The target is a helix-turn-helix transcriptional regulator from Bacteroidales.

Target sequence: MIREAIKNRIADLGLSQREICSYAGMRAQNLSSFLCGTRSFSMRKLSALLGILGLTVGDARHVVGKYPPAEIYLAVADRISERGLKLRELSSLCSVNESSLSLFLKGRRLLELESLERVMTALGLELVSYGRPQLL

Starting binder sequence: SGFEERFAPLEAEIVRLGEELERLRESGASPAAIRRTRAELAKYWQALFAEYDPWDREMARLERRGLLR

Modelled complex:
């Protein structure tokens, strides 16, 4: 979901991984390893990559996300509130440790990406357009 | 810790320049003005990414010792 959406966005924009890495000062190995699944990013690195690409976490029924990429945890928190879910209920539904989920929702730490994908799927969220990509 | 002090000024400039870039695009500014703002953004992104790896290593070290919440 997330890695593939980012790869698809890069391809759709006609960009190479090298161009992104040159723009951001990112090591080529770090981006390639992240995209192929052998390395994780911190919340800051993920948010930066999303911001450069004009993406955020949002509602698939809306074209544009509501929250800046640095605040992706707020999109999740807002959807939890809209659905009246308690944290324990979401934790059980997604098989994500409740304390890890709490830290993520406070903006303190990124969930493991597979866990974040399970949370997003349960809440009907995906990567959506936030603004124009900075490179273009 | 000094890590937040290093990141906050860089992040602030990235936010300001990102907002300026959007304004320039919405107003139909010249390609040269857009290129200048993007080049400045790139400088701040490059500075920020140079700090991320040491920061991520320090946070992992603190986490293994139970010093993060």
């Amino acid at each position: 979901m997330i890695r593939e959406a980012i790869k698809n966005r890069i391809a759709d924009l006609g960009l190479s991984q090298r161009e992104i890495c040159s723009y951001a000062g990112m090591r080529a190995q770090n981006l390639s390893s992240f995209l192929c699944g052998t390395r994780s990013f911190s919340m800051r690195k993920l948010s930066a990559l999303l911001g450069i690409l004009g993406l955020t976490v949002g509602d698939a029924r809306h074209v544009v996300g509501k929250y800046p990429p640095a605040e992706i945890y707020l999109a999740v928190a807002d959807r939890i509130s809209e659905r009246g879910l308690k944290l324990r209920e979401l934790s059980s539904l997604c098989s994500v440790n409740e304390s890890s989920l709490s830290l993520f929702l406070k903006g303190r730490r990124l969930l493991e990406l597979e866990s974040l994908e399970r949370v997003m799927t349960a809440l009907g969220l995906e990567l959506v357009s936030y603004g124009r990509p900075q490179l273009l | 810790s000094g890590f937040e002090e290093r990141f906050a000024p860089l992040e602030a400039e990235i936010v300001r320049l990102g907002e300026e870039l959007e304004r320039l695009r919405e107003s139909g500014a010249s390609p040269a003005a857009i290129r200048r703002t993007r080049a400045e953004l790139a400088k701040y992104w490059q500075a920020l990414f140079a700090e991320y790896d040491p920061w991520d290593r320090e946070m992992a070290r603190l986490e293994r010792r139970g010093l993060l919440r």

All structures and binding outcomes here come from computational prediction, not measurement.

## Mutant 1

Problem: Binder Leu21, in helix 1, touches target Gln134. Gln46, in helix 2, hydrogen-bonds to the backbone of target Ser22 and Tyr23. Is binding preserved in p.Leu21Lys/p.Gln46Glu?

Solution: No, predicted binding is reduced, and no reliable complex emerges. Glutamate cannot donate hydrogen bonds as glutamine does, though the new lysine could also be responsible.

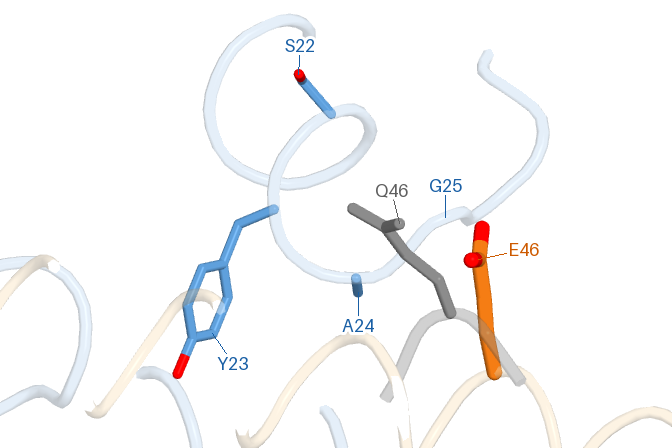
p.Gln46Glu overlaid on the parent pose near target Ser22, Tyr23 and Gly25, with the old side chain gray, the new one orange and target residues blue. Here and below, any dashes link polar atoms that lie close in one sampled model; a bond that most other predictions lack is treated as absent in the text.

## Mutant 2

Problem: Binder Phe49, in helix 2, lies against target Ala24, Met26, Lys45 and Ala48, while Glu22 and Arg69 only graze the target. What would you expect p.Glu22Gln/p.Phe49Leu/p.Arg69Val to do?

Solution: Probably weaken binding, by the prediction. The binder's placement becomes uncertain. Leucine may underfill the ring's space, but that change is not isolated.

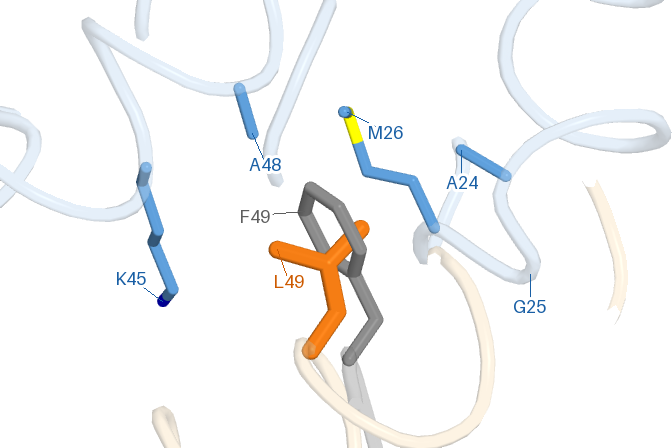
p.Phe49Leu overlaid on the parent pose near target Ala24, Met26, Lys45 and Ala48.

## Mutant 3

Problem: Binder Trp45, in helix 2, touches target Tyr23, Ala24, Ala48 and Ile52 and hydrogen-bonds to Gln134. Where does p.Trp45Tyr land relative to the parent sequence?

Solution: Far above it in predicted binding, so this becomes the parent sequence. Tyrosine keeps those contacts and also nestles against target Gln134. Binder Arg38 gains a backbone hydrogen bond with target Tyr23, and binder Asp53 bonds to target Asn30. The smaller ring may let the helix settle more closely.

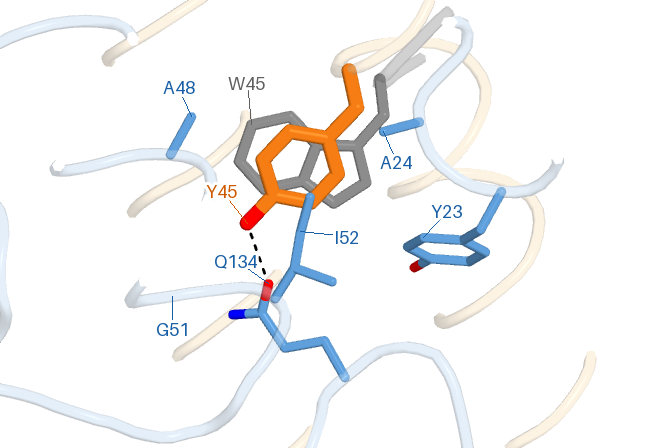
p.Trp45Tyr among target Tyr23, Ala24, Ala48, Ile52 and Gln134.

## Mutant 4

Problem: Binder Glu11 forms a salt bridge with target Arg44, Arg38 grips target Tyr23 and Gln134 through Leu136, and Tyr45 fills its pocket. Would p.Glu11Gln/p.Arg38Lys/p.Tyr45Ile help engagement?

Solution: No, it should greatly hinder it, and the model finds no dependable arrangement. A charge, a guanidinium group and an aromatic ring disappear together, and any could matter.

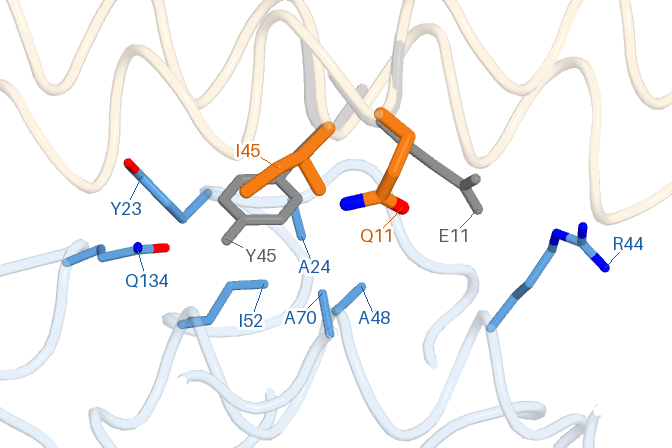
p.Tyr45Ile and p.Glu11Gln overlaid on the parent pose near target Tyr23, Arg44, Ile52 and Gln134.

## Mutant 5

Problem: Binder Ala42 touches target Tyr23, Phe49 covers the patch around target Met26, and Asp56 in helix 3 pairs with target Lys45. Does p.Ala42Val/p.Phe49Asp/p.Asp56Trp do anything to binding?

Solution: Yes, it sharply weakens predicted binding, leaving the pose unresolved. Putting a charge on a largely nonpolar patch and removing a salt bridge are both plausible costs.

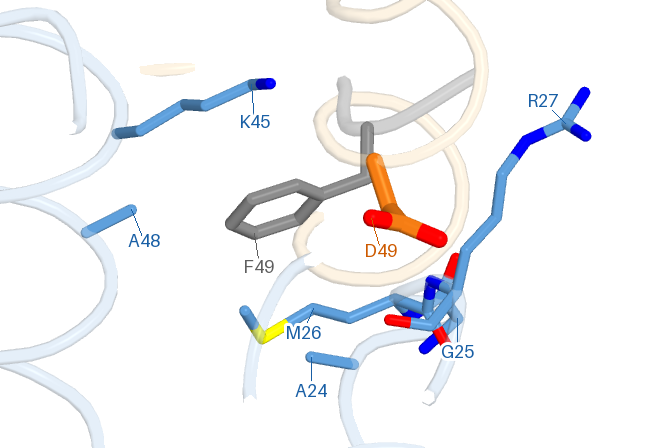
p.Phe49Asp overlaid on the parent pose near target Ala24, Met26, Lys45 and Ala48.

## Mutant 6

Problem: Binder Gln46 hydrogen-bonds to the backbone of target Tyr23 and rests against Ala24 and Gly25. Should we expect p.Gln46Met to boost binding?

Solution: No, expect a steep decline. Met46 keeps only a backbone-to-backbone bond with target Ala24, and binder Arg38 loses several contacts. This single mutation suggests that the glutamine amide anchors helix 2 in a way that similarly sized, nonpolar methionine cannot.

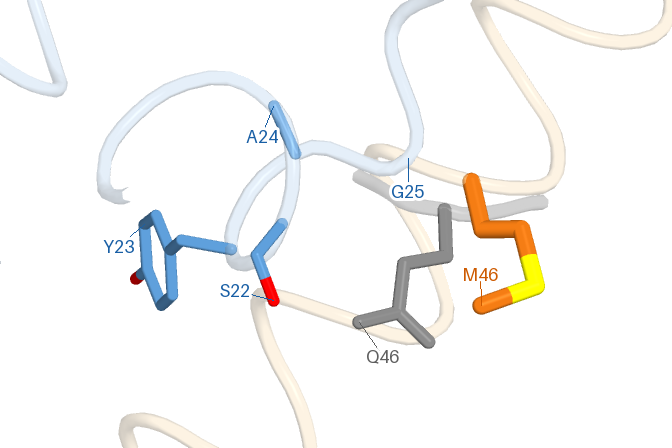
p.Gln46Met beside target Tyr23, Ala24 and Gly25.

## Mutant 7

Problem: Binder Glu4 brushes target Arg44, Ala42 meets target Tyr23, and Phe49 covers target Ala24 and Met26. Does binding survive p.Glu4Gln/p.Ala42Val/p.Phe49Leu?

Solution: It is predicted to fall greatly, with no trustworthy pose. Valine may crowd target Tyr23, or leucine may leave a gap. Both have appeared in earlier losses, but never alone.

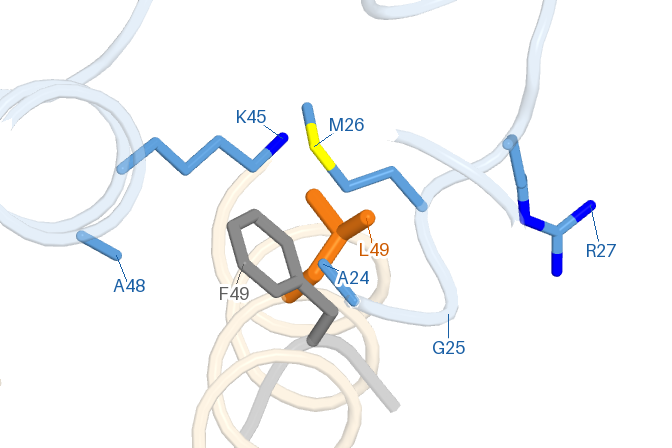
p.Phe49Leu overlaid on the parent pose near target Ala24, Met26, Lys45 and Ala48.

## Mutant 8

Problem: Binder Phe7 leans on target Arg44. Asp53, in a loop, forms salt bridges with target Arg27 and Lys45 and bonds to Asn30. What might p.Phe7Tyr/p.Asp53Leu do to binding strength?

Solution: Probably weaken it greatly, as the model cannot place the binder reliably. Leucine offers these polar partners neither charge nor hydrogen bonds, making it the likelier cause.

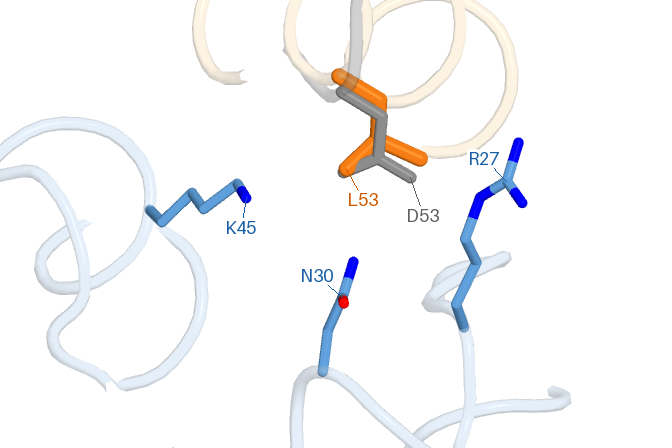
p.Asp53Leu overlaid on the parent pose near target Arg27, Asn30 and Lys45.

## Mutant 9

Problem: Binder Leu48, in helix 2, makes no lasting target contact. Tyr52, in the following loop, touches target Arg44 and Lys45 and bonds to the Arg44 backbone. Where does p.Leu48Phe/p.Tyr52Asp land?

Solution: Above the parent sequence in predicted binding, and both mutations carry forward. Phe48 reaches target Arg44, Lys45 and Ala48, while Asp52 has no stable partner. The new ring seems to take over the old one's role, though neither mutation is tested alone.

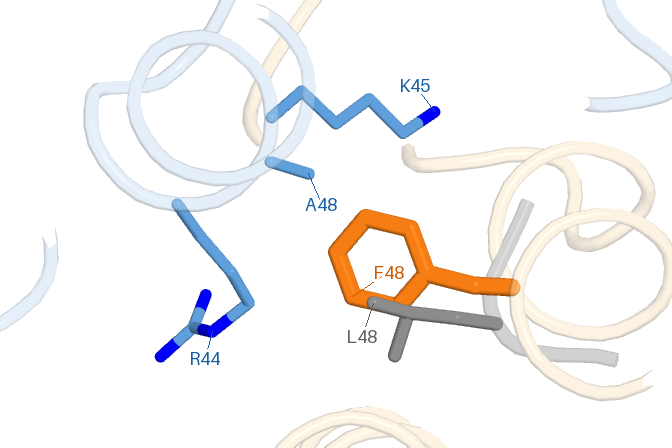
p.Leu48Phe beside target Arg44, Lys45 and Ala48.

## Mutant 10

Problem: In binder helix 1, Phe3 has no persistent contact, Glu11 pairs with target Arg44, and Leu21 touches target Gln134. Would p.Phe3Trp/p.Glu11Arg/p.Leu21Phe help engagement?

Solution: No, it should hinder it badly. Trp3 reaches target Arg44 and Phe21 retains the contact with target Gln134, but Arg11 puts a positive charge beside target Arg44. Trading attraction for repulsion plausibly dominates.

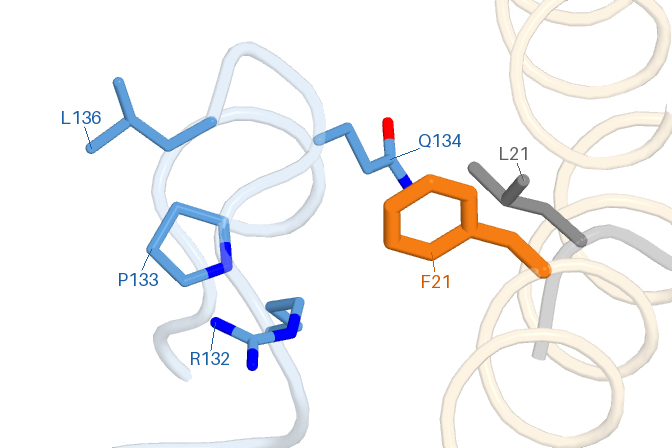
p.Leu21Phe beside target Arg132, Pro133 and Gln134.

## Mutant 11

Problem: Binder Glu4 now forms a salt bridge with target Arg44. Arg25, also in helix 1, sits against the like-charged target Arg132 and bonds to the backbone of target Pro133 and Leu136. Does p.Glu4Lys/p.Arg25Tyr affect binding?

Solution: Yes, it weakens predicted binding. Lys4 touches target Arg44 without a salt bridge, and Tyr25 loses the bond to target Pro133. These losses may outweigh any relief from repulsion.

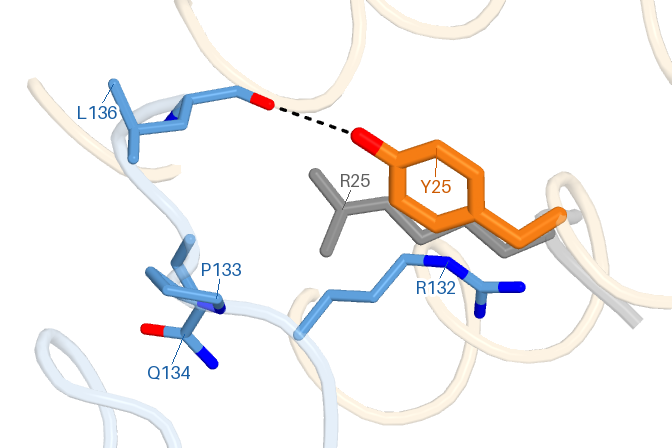
p.Arg25Tyr beside target Arg132, Pro133 and Leu136.

## Mutant 12

Problem: Binder Phe49 sits against target Ala24, Met26, Lys45 and Ala48, while Arg69 has no regular partner. Is a boost likely from p.Phe49Tyr/p.Arg69Leu?

Solution: No, expect a large decline, with no convincing complex. The patch may have no room or partner for a hydroxyl, although position 69 could contribute.

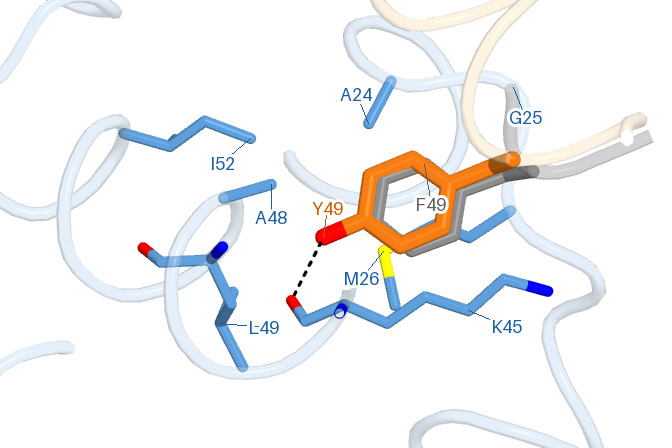
p.Phe49Tyr near target Ala24, Met26, Lys45 and Ala48.

## Mutant 13

Problem: Binder Tyr45 hydrogen-bonds to target Gln134 from its pocket, and Glu51 skims target Lys45. Is binding preserved in p.Tyr45Phe/p.Glu51Asn?

Solution: No, predicted binding is greatly reduced and the pose is uncertain. Phenylalanine keeps the ring but lacks the hydroxyl, which points tentatively to the hydrogen bond.

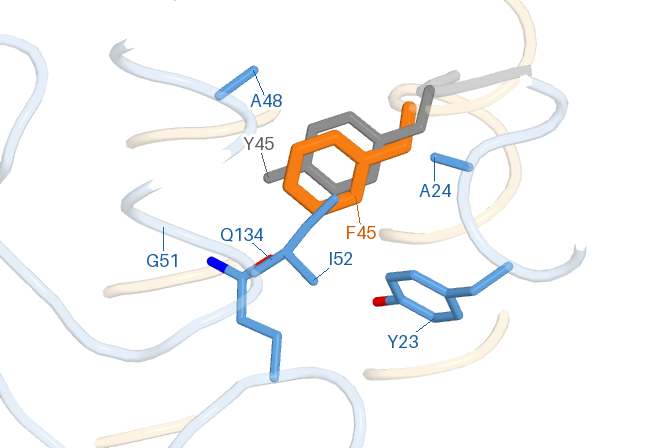
p.Tyr45Phe near target Tyr23, Ala48, Ile52 and Gln134.

## Mutant 14

Problem: Binder Gln46 bonds to the backbone of target Tyr23, while Met59 in helix 3 has no lasting contact. What would you expect from p.Gln46Leu/p.Met59Asn?

Solution: Probably much weaker binding, and the model settles on no arrangement. Like methionine, leucine cannot replace the amide's hydrogen bond, though Asn59 may also cost something.

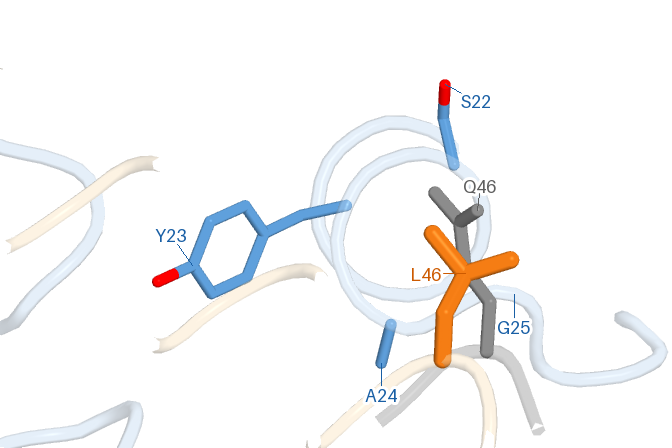
p.Gln46Leu near target Tyr23, Ala24 and Gly25.

## Mutant 15

Problem: Binder Leu21 rests against target Gln134. Where does p.Leu21Ile land relative to the parent sequence?

Solution: Below it in predicted binding. Ile21 no longer holds that contact. Isoleucine branches closer to the backbone, so shape and reach appear to matter beyond hydrophobicity.

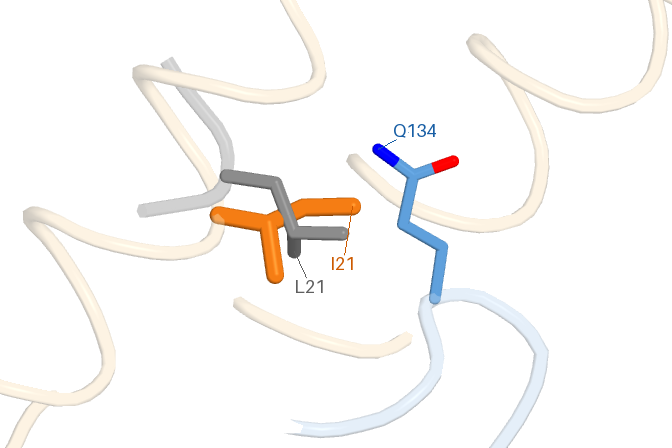
p.Leu21Ile near target Gln134.

## Mutant 16

Problem: Binder Glu11 pairs with target Arg44, Tyr45 bonds to target Gln134, and Arg64 lacks a steady partner. Would p.Glu11Asp/p.Tyr45Phe/p.Arg64Leu help engagement?

Solution: No, it should hinder it severely, and no credible pose appears. The missing hydroxyl is again a suspect, and the shorter aspartate may struggle to reach target Arg44.

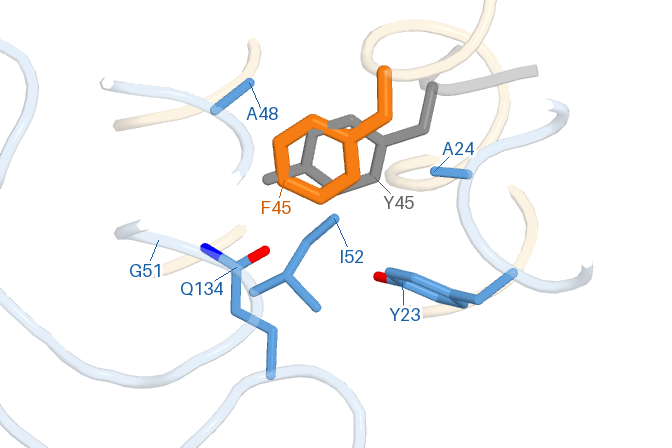
p.Tyr45Phe near target Tyr23, Ala48, Ile52 and Gln134.

## Mutant 17

Problem: Binder Phe3 makes no lasting contact, Phe7 touches target Arg44, and Leu21 touches target Gln134. Does p.Phe3Trp/p.Phe7Val/p.Leu21Phe change binding?

Solution: Yes, it strengthens predicted binding and becomes the parent sequence. Trp3 meets target Arg44 as Val7 recedes, Phe21 spreads across target Arg132, Pro133 and Gln134, and binder Trp55 bonds to the backbone of target Ser40. Broader aromatic contact may explain the gain. Mutant 10 shares two of these mutations, which further implicates its Arg11, although it also lacks Val7.

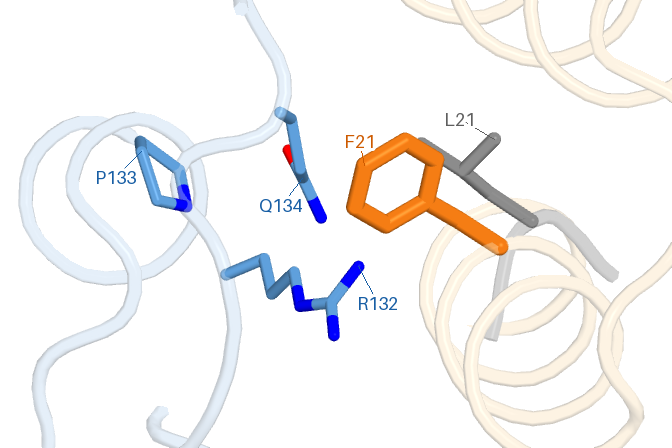
p.Leu21Phe beside target Arg132, Pro133 and Gln134.

## Mutant 18

Problem: Binder Val15 grazes target Ala70, Leu41 in helix 2 touches target Gln134, and Asp53 pairs with target Lys45. Should p.Val15Lys/p.Leu41Lys/p.Asp53Asn boost binding?

Solution: No, expect a large drop. Lys41 gains a hydrogen bond to target Gln134 while binder Tyr45 loses its own. Asn53 gives up the salt bridge, and Lys15 finds no partner. The new bond seems poor compensation.

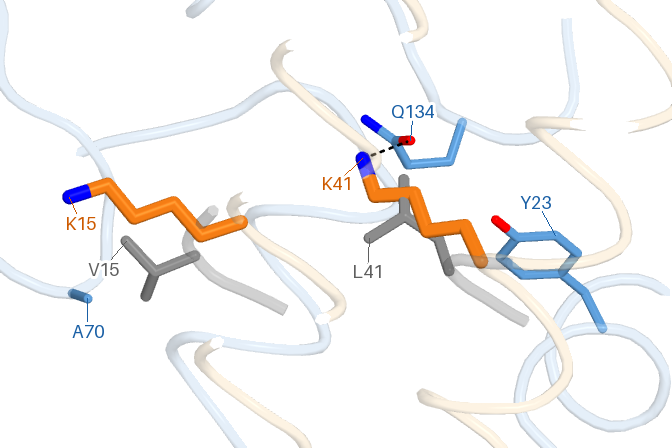
p.Leu41Lys and p.Val15Lys near target Tyr23, Ala70 and Gln134.

## Mutant 19

Problem: Binder Trp3 touches target Arg44, Arg25 lies against target Arg132 and bonds to the Leu136 backbone, and Leu41 touches target Gln134. Is binding preserved in p.Trp3Asp/p.Arg25Glu/p.Leu41Ile?

Solution: No, predicted binding is much reduced. Glu25 gains a salt bridge with target Arg132 but loses the Leu136 bond, and Ile41 keeps its contact. Asp3 disengages, and binder Asp53 parts from target Lys45. The scattered losses apparently outweigh the new charge pair.

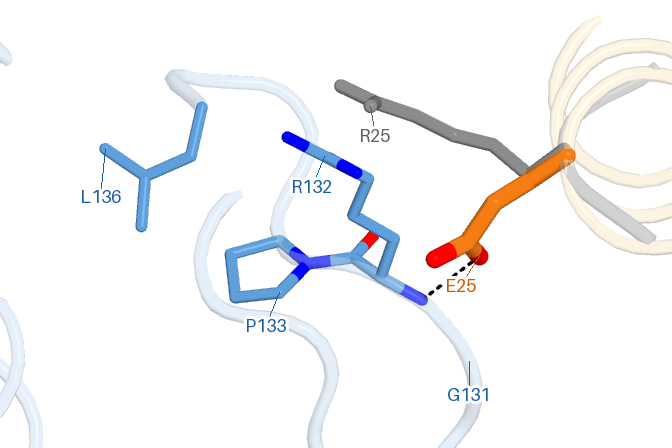
p.Arg25Glu beside target Arg132, Pro133 and Leu136.

## What the target wants

The best design is mutant 17, which carries p.Phe3Trp/p.Phe7Val/p.Leu21Phe/p.Trp45Tyr/p.Leu48Phe/p.Tyr52Asp. Its modelled interface is confident, and its predicted binding is far better than the starting binder's.

Final binder sequence: SGWEERVAPLEAEIVRLGEEFERLRESGASPAAIRRTRAELAKYYQAFFAEDDPWDREMARLERRGLLR

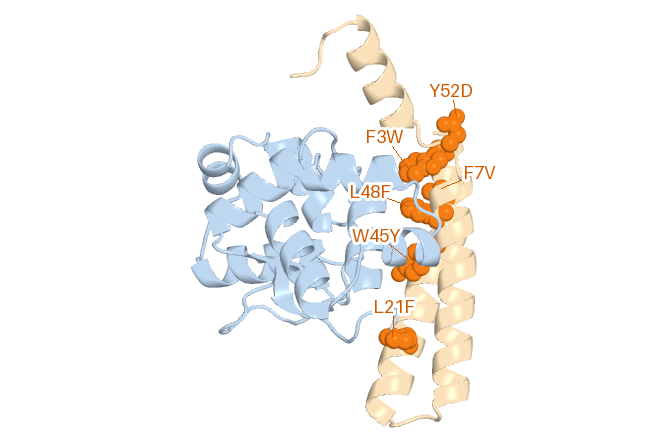
The final complex, with the target pale blue, the binder pale orange and side chains that differ from the start shown as orange spheres.

The predictions favor a core on binder helix 2. Tyr45 supplies a ring for the pocket at target Tyr23 and Ile52, plus a hydroxyl for target Gln134. Binder Gln46 supplies an amide for the target backbone, and Phe48 and Phe49 flank target Lys45 and Ala48. Single mutations support positions 45 and 46 directly, while the case for the two phenylalanines rests on combinations.

Around this core, the predictions favor acidic binder residues at 4 and 11 facing target Arg44, and at 53 and 56 facing target Lys45. The best design also has aromatic rings at 3 and 21, a small alanine at 42, and arginines at 25 and 38 that bond to the backbone of the target's tail.

The predictions argue against a nonpolar side chain at binder position 46 and isoleucine at 21. Less directly, they discourage removing the hydroxyl at 45, replacing Phe49, and neutralizing or reversing the acidic residues that face the target's positive charges.